# Substitutions in a minibinder against a SnoaL-like protein

The target is a SnoaL-like domain-containing protein from Enterobacteriaceae.

Target sequence: MTNSNEIAKAARNKTRIHEFYEKIYNGHDLTALVTFISENYTDHNPYIKGGRSALEAFLKHIFHVLPKIEFSIERLVAENDFVVAHTMMRKTPSDSGSMIAEFFRLEDGIIVERWDVTMRVPNESNSEQLLI

Starting binder: SVDDEGNILAIAELTNVGDPSDRRYFLVKLNKDMEVLFALELEEEELPKFSEVEFESEEEREEALRRAREFLGELLPPFSIKRISRVRPR

Every structure and binding effect described here is a computed prediction, and none has been measured.

## Glutamine in place of Glu46

Problem: What does removing this charge from the binder's first helix do?

Solution: The substitution is predicted to be helpful, and this mutant becomes the current lead. Glu46 lay against target Leu66, whereas Gln46 rests on target Val65. A neutral amide may sit more comfortably than a carboxylate beside these hydrophobic residues.

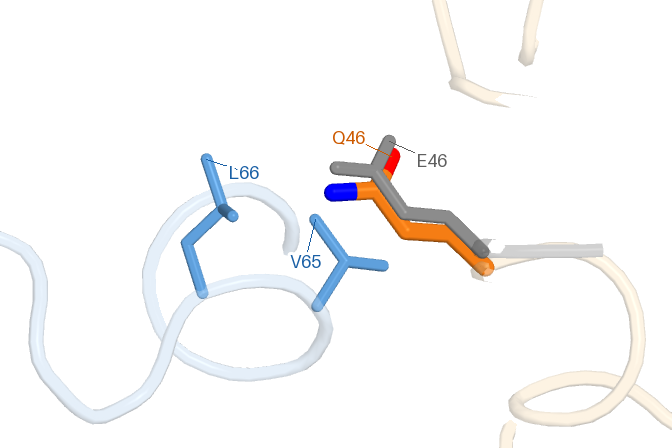
Glutamine (orange) in place of binder Glu46 (gray), with target Val65 and Leu66 (blue). In every panel, a dashed line is a polar contact in that particular model; the text follows the consensus of the predictions, so the two can differ.

## Phenylalanine in place of Leu75

Problem: How does an aromatic ring fare here in the binder's second helix?

Solution: Predicted binding is much weaker than the current lead's. Like leucine, phenylalanine contacts target Pro46 and Tyr47, but binder Lys29 loses touch with target Ala57. The larger ring may nudge the binder out of position.

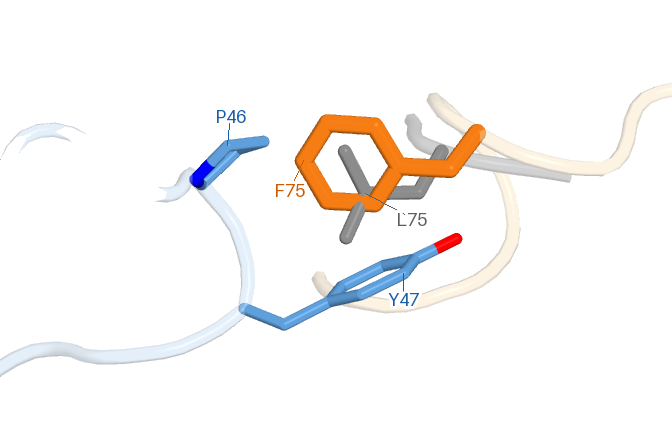
Phenylalanine in place of binder Leu75, with target Pro46 and Tyr47.

## Methionine in place of Lys49

Problem: Does the charge at this position in the binder's first helix matter?

Solution: The substitution is predicted to be neutral and is not kept. Both residues hydrogen-bond through their backbone to target His64 and lean on target Val65. Neither interaction needs a charge, which probably explains why methionine serves about as well.

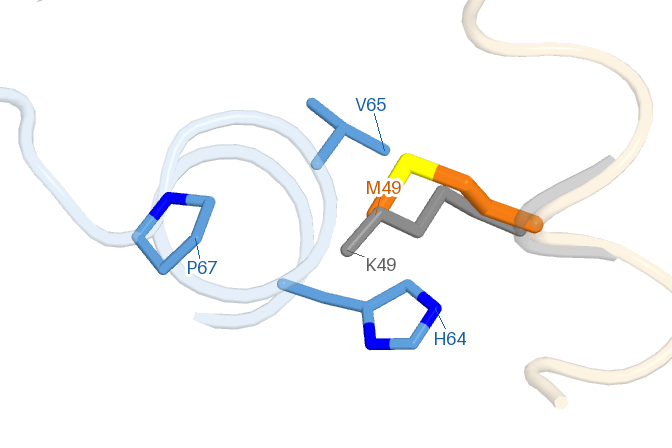
Methionine in place of binder Lys49, with target His64, Val65 and Pro67.

## Alanine in place of Leu27

Problem: What follows from shortening this side chain on the binder's second strand?

Solution: The change is predicted to be severely damaging. Leu27 presses against target His61, and with alanine the complex cannot be modelled reliably. A lone methyl group probably leaves a gap beside the histidine ring.

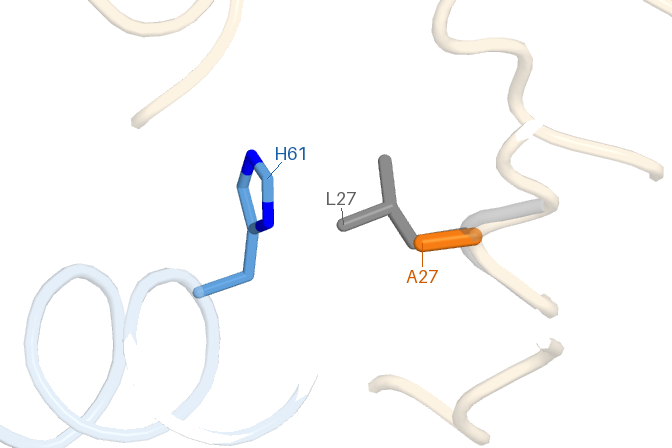
Alanine in place of binder Leu27, laid onto the earlier design's pose, with target His61.

## Leucine in place of Ala39

Problem: How does the binder's third strand respond to more bulk here?

Solution: Predicted binding is far weaker. The backbone hydrogen bond to target Tyr47 survives, but binder Phe71 no longer contacts that tyrosine. The added bulk may disturb how the binder's side chains fit around it.

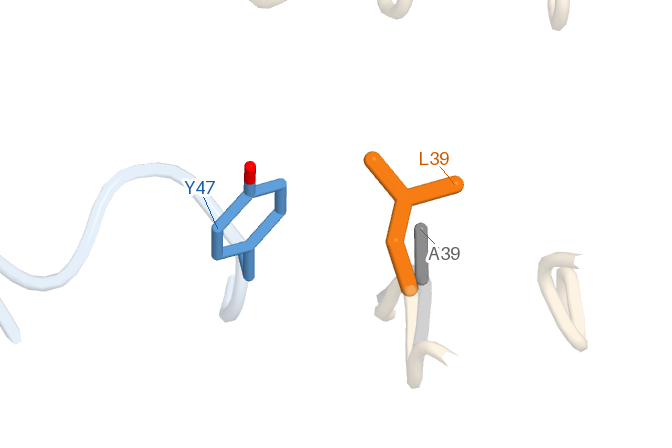
Leucine in place of binder Ala39, with target Tyr47.

## Threonine in place of Leu42

Problem: What does a small polar residue do in this binder loop?

Solution: It is predicted to be very harmful. Leu42 covers target Val65, while the mutant has no dependable binding arrangement. Threonine is shorter and carries a hydroxyl, so it is probably a poorer partner for the nonpolar valine.

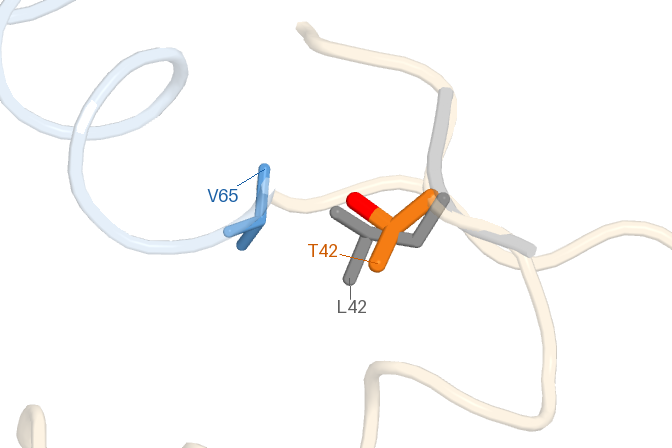
Threonine in place of binder Leu42, with target Val65.

## Isoleucine in place of Phe71

Problem: Can an aliphatic side chain stand in for this ring on the binder's second helix?

Solution: The substitution is predicted to be harmful. Isoleucine keeps the contacts with target Tyr47 and Lys49, and the mutant even brings binder Val2 against target Lys60 and binder Lys29 against target His61. These contacts do not explain the setback, though a broad ring may simply fit better.

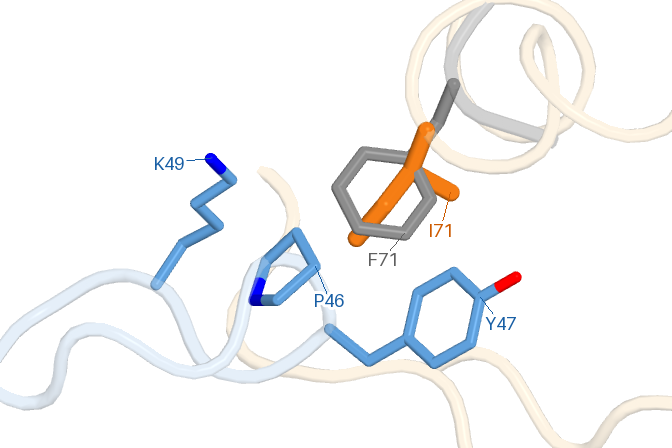
Isoleucine in place of binder Phe71, with target Pro46, Tyr47 and Lys49.

## Tyrosine in place of Leu72

Problem: What happens when the next residue along the binder's helix becomes aromatic?

Solution: This is predicted to be strongly deleterious. Leu72 only grazes target Tyr47, yet with tyrosine no trustworthy complex emerges. So faint a contact explains little; the bigger residue might crowd the interface or upset the binder's own fold.

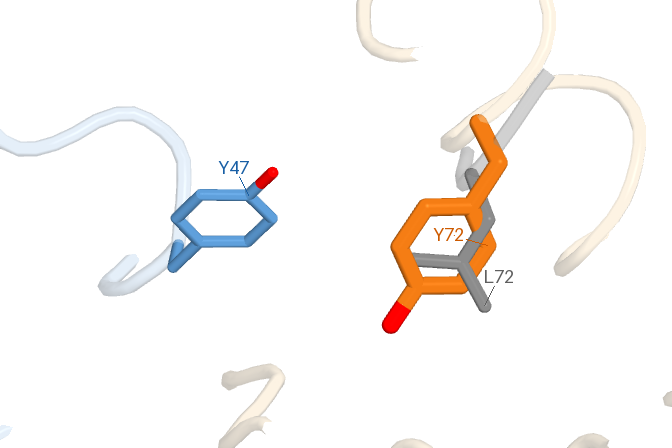
Tyrosine in place of binder Leu72, with target Tyr47.

## Valine in place of Leu40

Problem: Does one carbon matter at this spot on the binder's third strand?

Solution: Predicted binding is much weaker. Leu40 nestles among Phe58, His61 and Ile62 of a target helix, and the mutant's placement is uncertain. Valine suits strands well, but it probably cannot reach far enough into this largely hydrophobic patch.

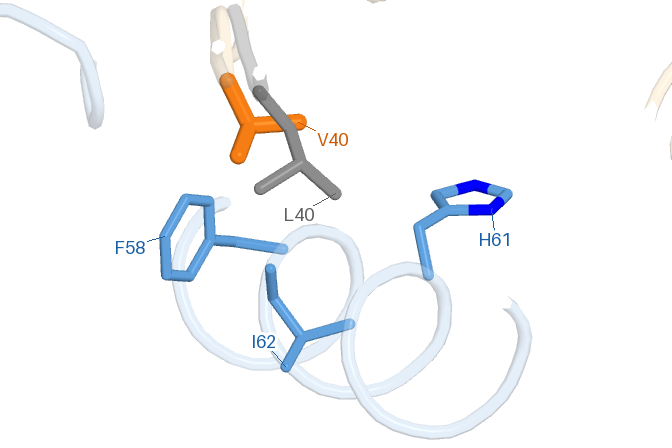
Valine in place of binder Leu40, with target Phe58, His61 and Ile62.

## Leucine in place of Phe26

Problem: Are these hydrophobic residues interchangeable on the binder's second strand?

Solution: The exchange is predicted to be highly damaging. Phe26 lies against target Tyr47, whereas leucine makes no consistent contact with the target. Hydrophobicity alone seems insufficient without the ring's reach and shape.

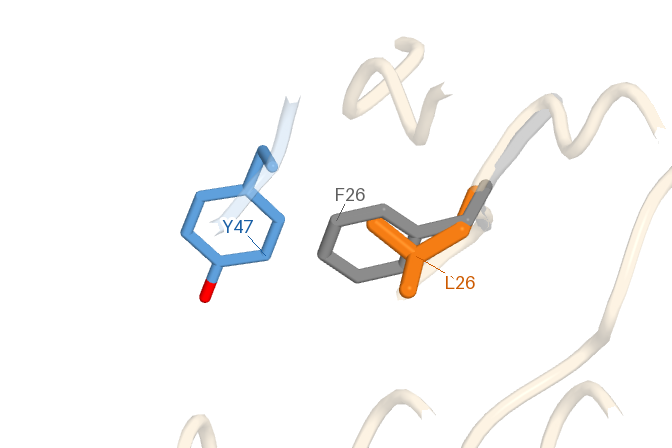
Leucine in place of binder Phe26, with target Tyr47.

## Tryptophan in place of Ala39

Problem: How does the largest side chain fare on the binder's third strand?

Solution: Tryptophan is predicted to be very harmful. Ala39 shares a backbone hydrogen bond with target Tyr47, but the mutant cannot be positioned with confidence. Together with the leucine result, this suggests that the backbones meet with little room to spare.

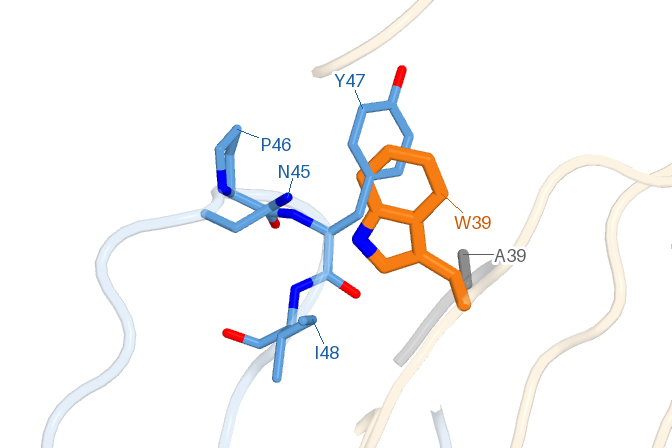
Tryptophan in place of binder Ala39, laid onto the earlier design's pose, with target Asn45, Pro46, Tyr47 and Ile48.

## Arginine in place of Leu9

Problem: What does a positive charge do here on the binder's first strand?

Solution: Predicted binding is far weaker. Leu9 sits against target His61, and arginine leaves the modelled complex in doubt. Burying a long, charged side chain where leucine fitted is likely to be costly.

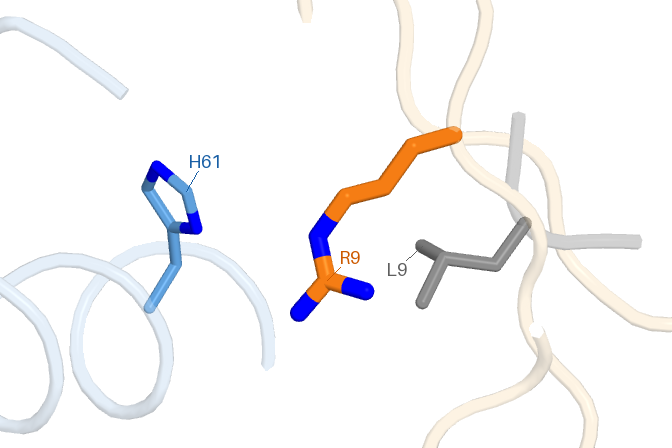
Arginine in place of binder Leu9, with target His61.

## Alanine in place of Leu40

Problem: What if this residue on the binder's third strand is trimmed to a methyl group?

Solution: The substitution is predicted to be severely deleterious. Leucine's fit against target Phe58, His61 and Ile62 gives way to an unreliable model. As with valine, the side chain is probably too short to fill the space.

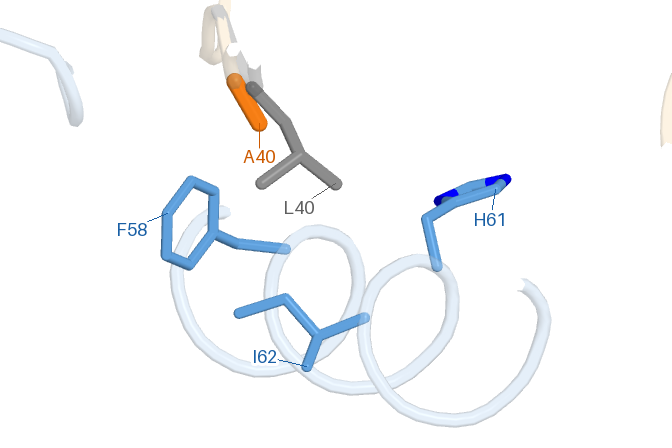
Alanine in place of binder Leu40, laid onto the earlier design's pose, with target Phe58, His61 and Ile62.

## Aspartate in place of Phe38

Problem: How does an acidic residue fare on the binder's third strand?

Solution: It is predicted to be highly damaging. Phe38 spreads across target Ala57, Phe58 and His61, while the mutant finds no convincing placement. Aspartate removes the ring and brings charge to a mostly nonpolar surface, and either could be responsible.

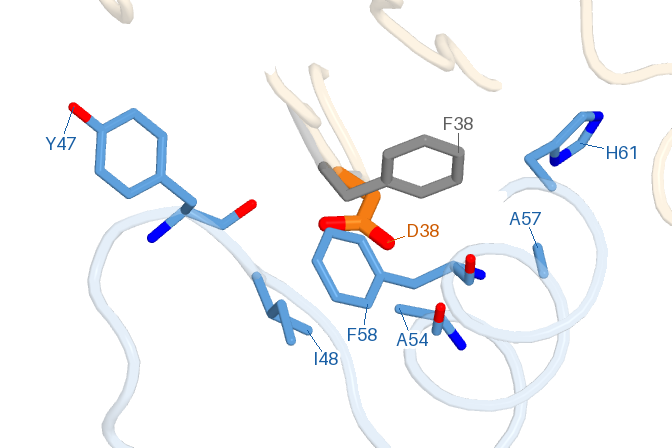
Aspartate in place of binder Phe38, laid onto the earlier design's pose, with target Tyr47, Ile48, Ala54, Ala57, Phe58 and His61.

## Valine in place of Ser85

Problem: What does a branched hydrophobic residue do on the binder's fifth strand?

Solution: The change is predicted to be harmless but brings no clear gain, so the current lead keeps serine. Neither residue stays in contact with the target, which likely accounts for the indifference.

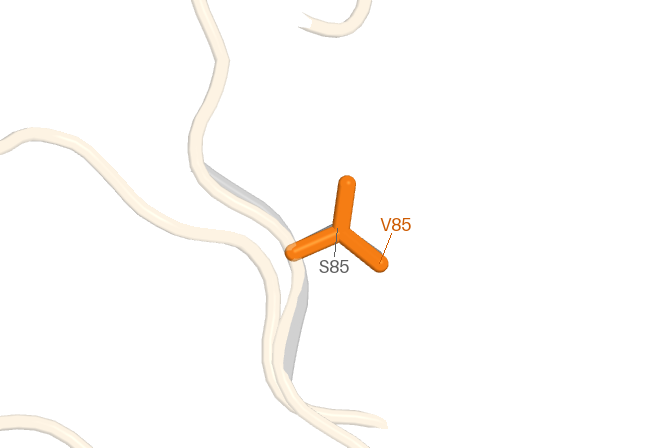
Valine in place of binder Ser85, with no target residue close enough to be drawn.

## Tyrosine in place of Phe50

Problem: What does adding a hydroxyl to this ring on the binder's fourth strand do?

Solution: Predicted binding is stronger, and this mutant, which also carries Gln46, becomes the current lead. Tyrosine retains phenylalanine's contacts with target His64 and Val65, and now also touches and hydrogen-bonds to target His61. The gain plausibly comes from adding a polar partner for histidine while preserving the ring.

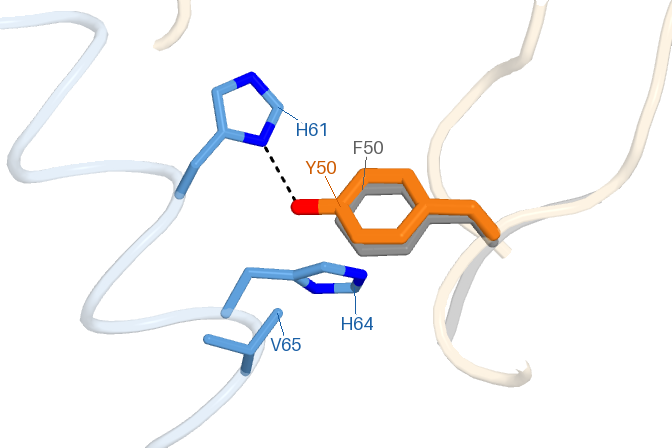
Tyrosine in place of binder Phe50, with target His61, His64 and Val65.

## Leucine in place of Val2

Problem: Does a longer side chain matter in the loop at the binder's N-terminus?

Solution: Leucine is predicted to be tolerated, with no real advantage, and is not carried forward. In the current lead, Val2 rests on target Lys60; leucine merely brushes that residue and target His61. This peripheral contact probably contributes little.

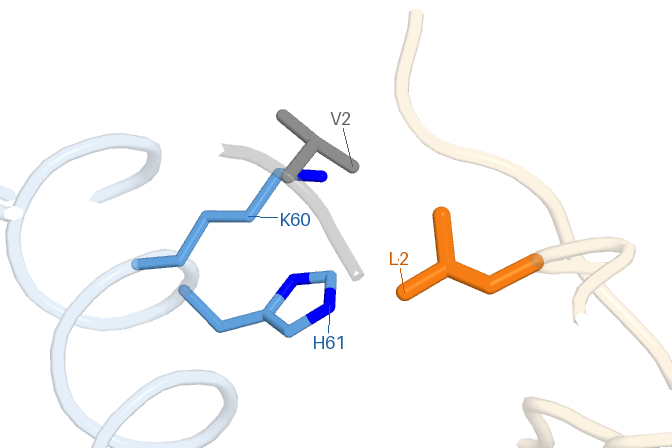
Leucine in place of binder Val2, with the old binder laid onto the new pose and target Lys60 and His61 drawn.

## Leucine in place of Ala39, alongside Tyr50

Problem: How does this substitution on the binder's third strand behave now that Tyr50 is present?

Solution: It is again predicted to be very harmful. The backbone hydrogen bond to target Tyr47 remains, and leucine adds a contact with that residue. The contacts alone do not explain the loss, but crowding would fit every enlargement tried here.

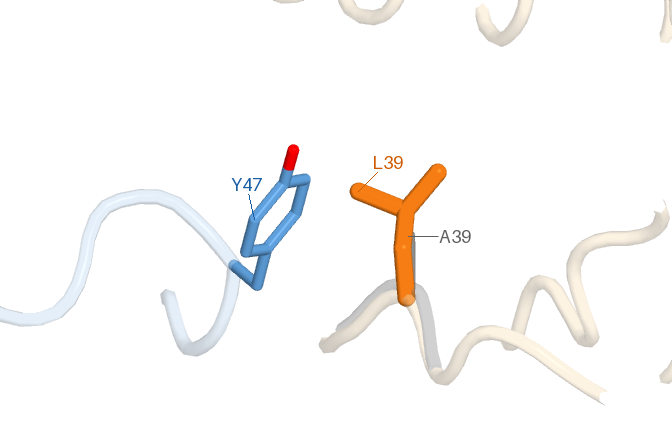
Leucine in place of binder Ala39, with target Tyr47.

## Glutamine in place of Phe26

Problem: What does a polar amide do at this position on the binder's second strand?

Solution: Predicted binding is much weaker. Glutamine scarcely reaches target Tyr47, where phenylalanine fitted closely. Binder Leu40 also loses target His61 and Ile62, and binder Leu42 loses target Val65, although binder Pro89 gains that valine. The aromatic ring may help seat the wider interface.

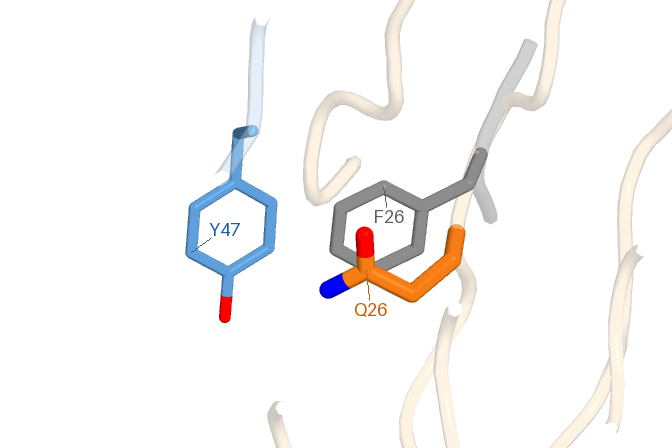
Glutamine in place of binder Phe26, with target Tyr47.

## What this target wants from a binder

The best design overall carries Gln46 and Tyr50. Its interface is modelled with confidence, and its predicted binding is stronger than the starting binder's.

Final binder: SVDDEGNILAIAELTNVGDPSDRRYFLVKLNKDMEVLFALELEEEQLPKYSEVEFESEEEREEALRRAREFLGELLPPFSIKRISRVRPR

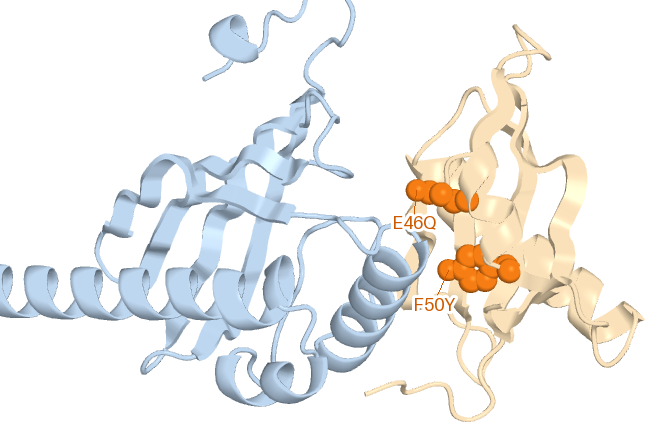
The final complex, with the target pale blue, the binder pale orange and the side chains that differ from the start as orange spheres.

The predictions favor close hydrophobic packing along the target helix from Ala57 to Val65. On the binder, that means leucines at 9 and 27 against target His61, Phe38 and Leu40 over target Phe58 and its neighbors, and Leu42 on target Val65. Nearby, they prefer neutral glutamine to glutamate at binder position 46, and at 50 a tyrosine that can hydrogen-bond to target His61.

At the target's loop, the predicted interface relies on backbone hydrogen bonds from binder Leu37 to target Lys49 and from binder Ala39 to target Tyr47. Around that tyrosine, the predictions favor a binder with a small residue at 39, aromatic rings at 26 and 71, and leucines at 72 and 75.

Binder positions 2, 49 and 85 accept the alternatives tried. The changes the predictions disfavor are shortening the binder's central hydrophobic side chains, making them polar or charged, removing the rings beside target Tyr47, and adding bulk at binder positions 39, 72 or 75.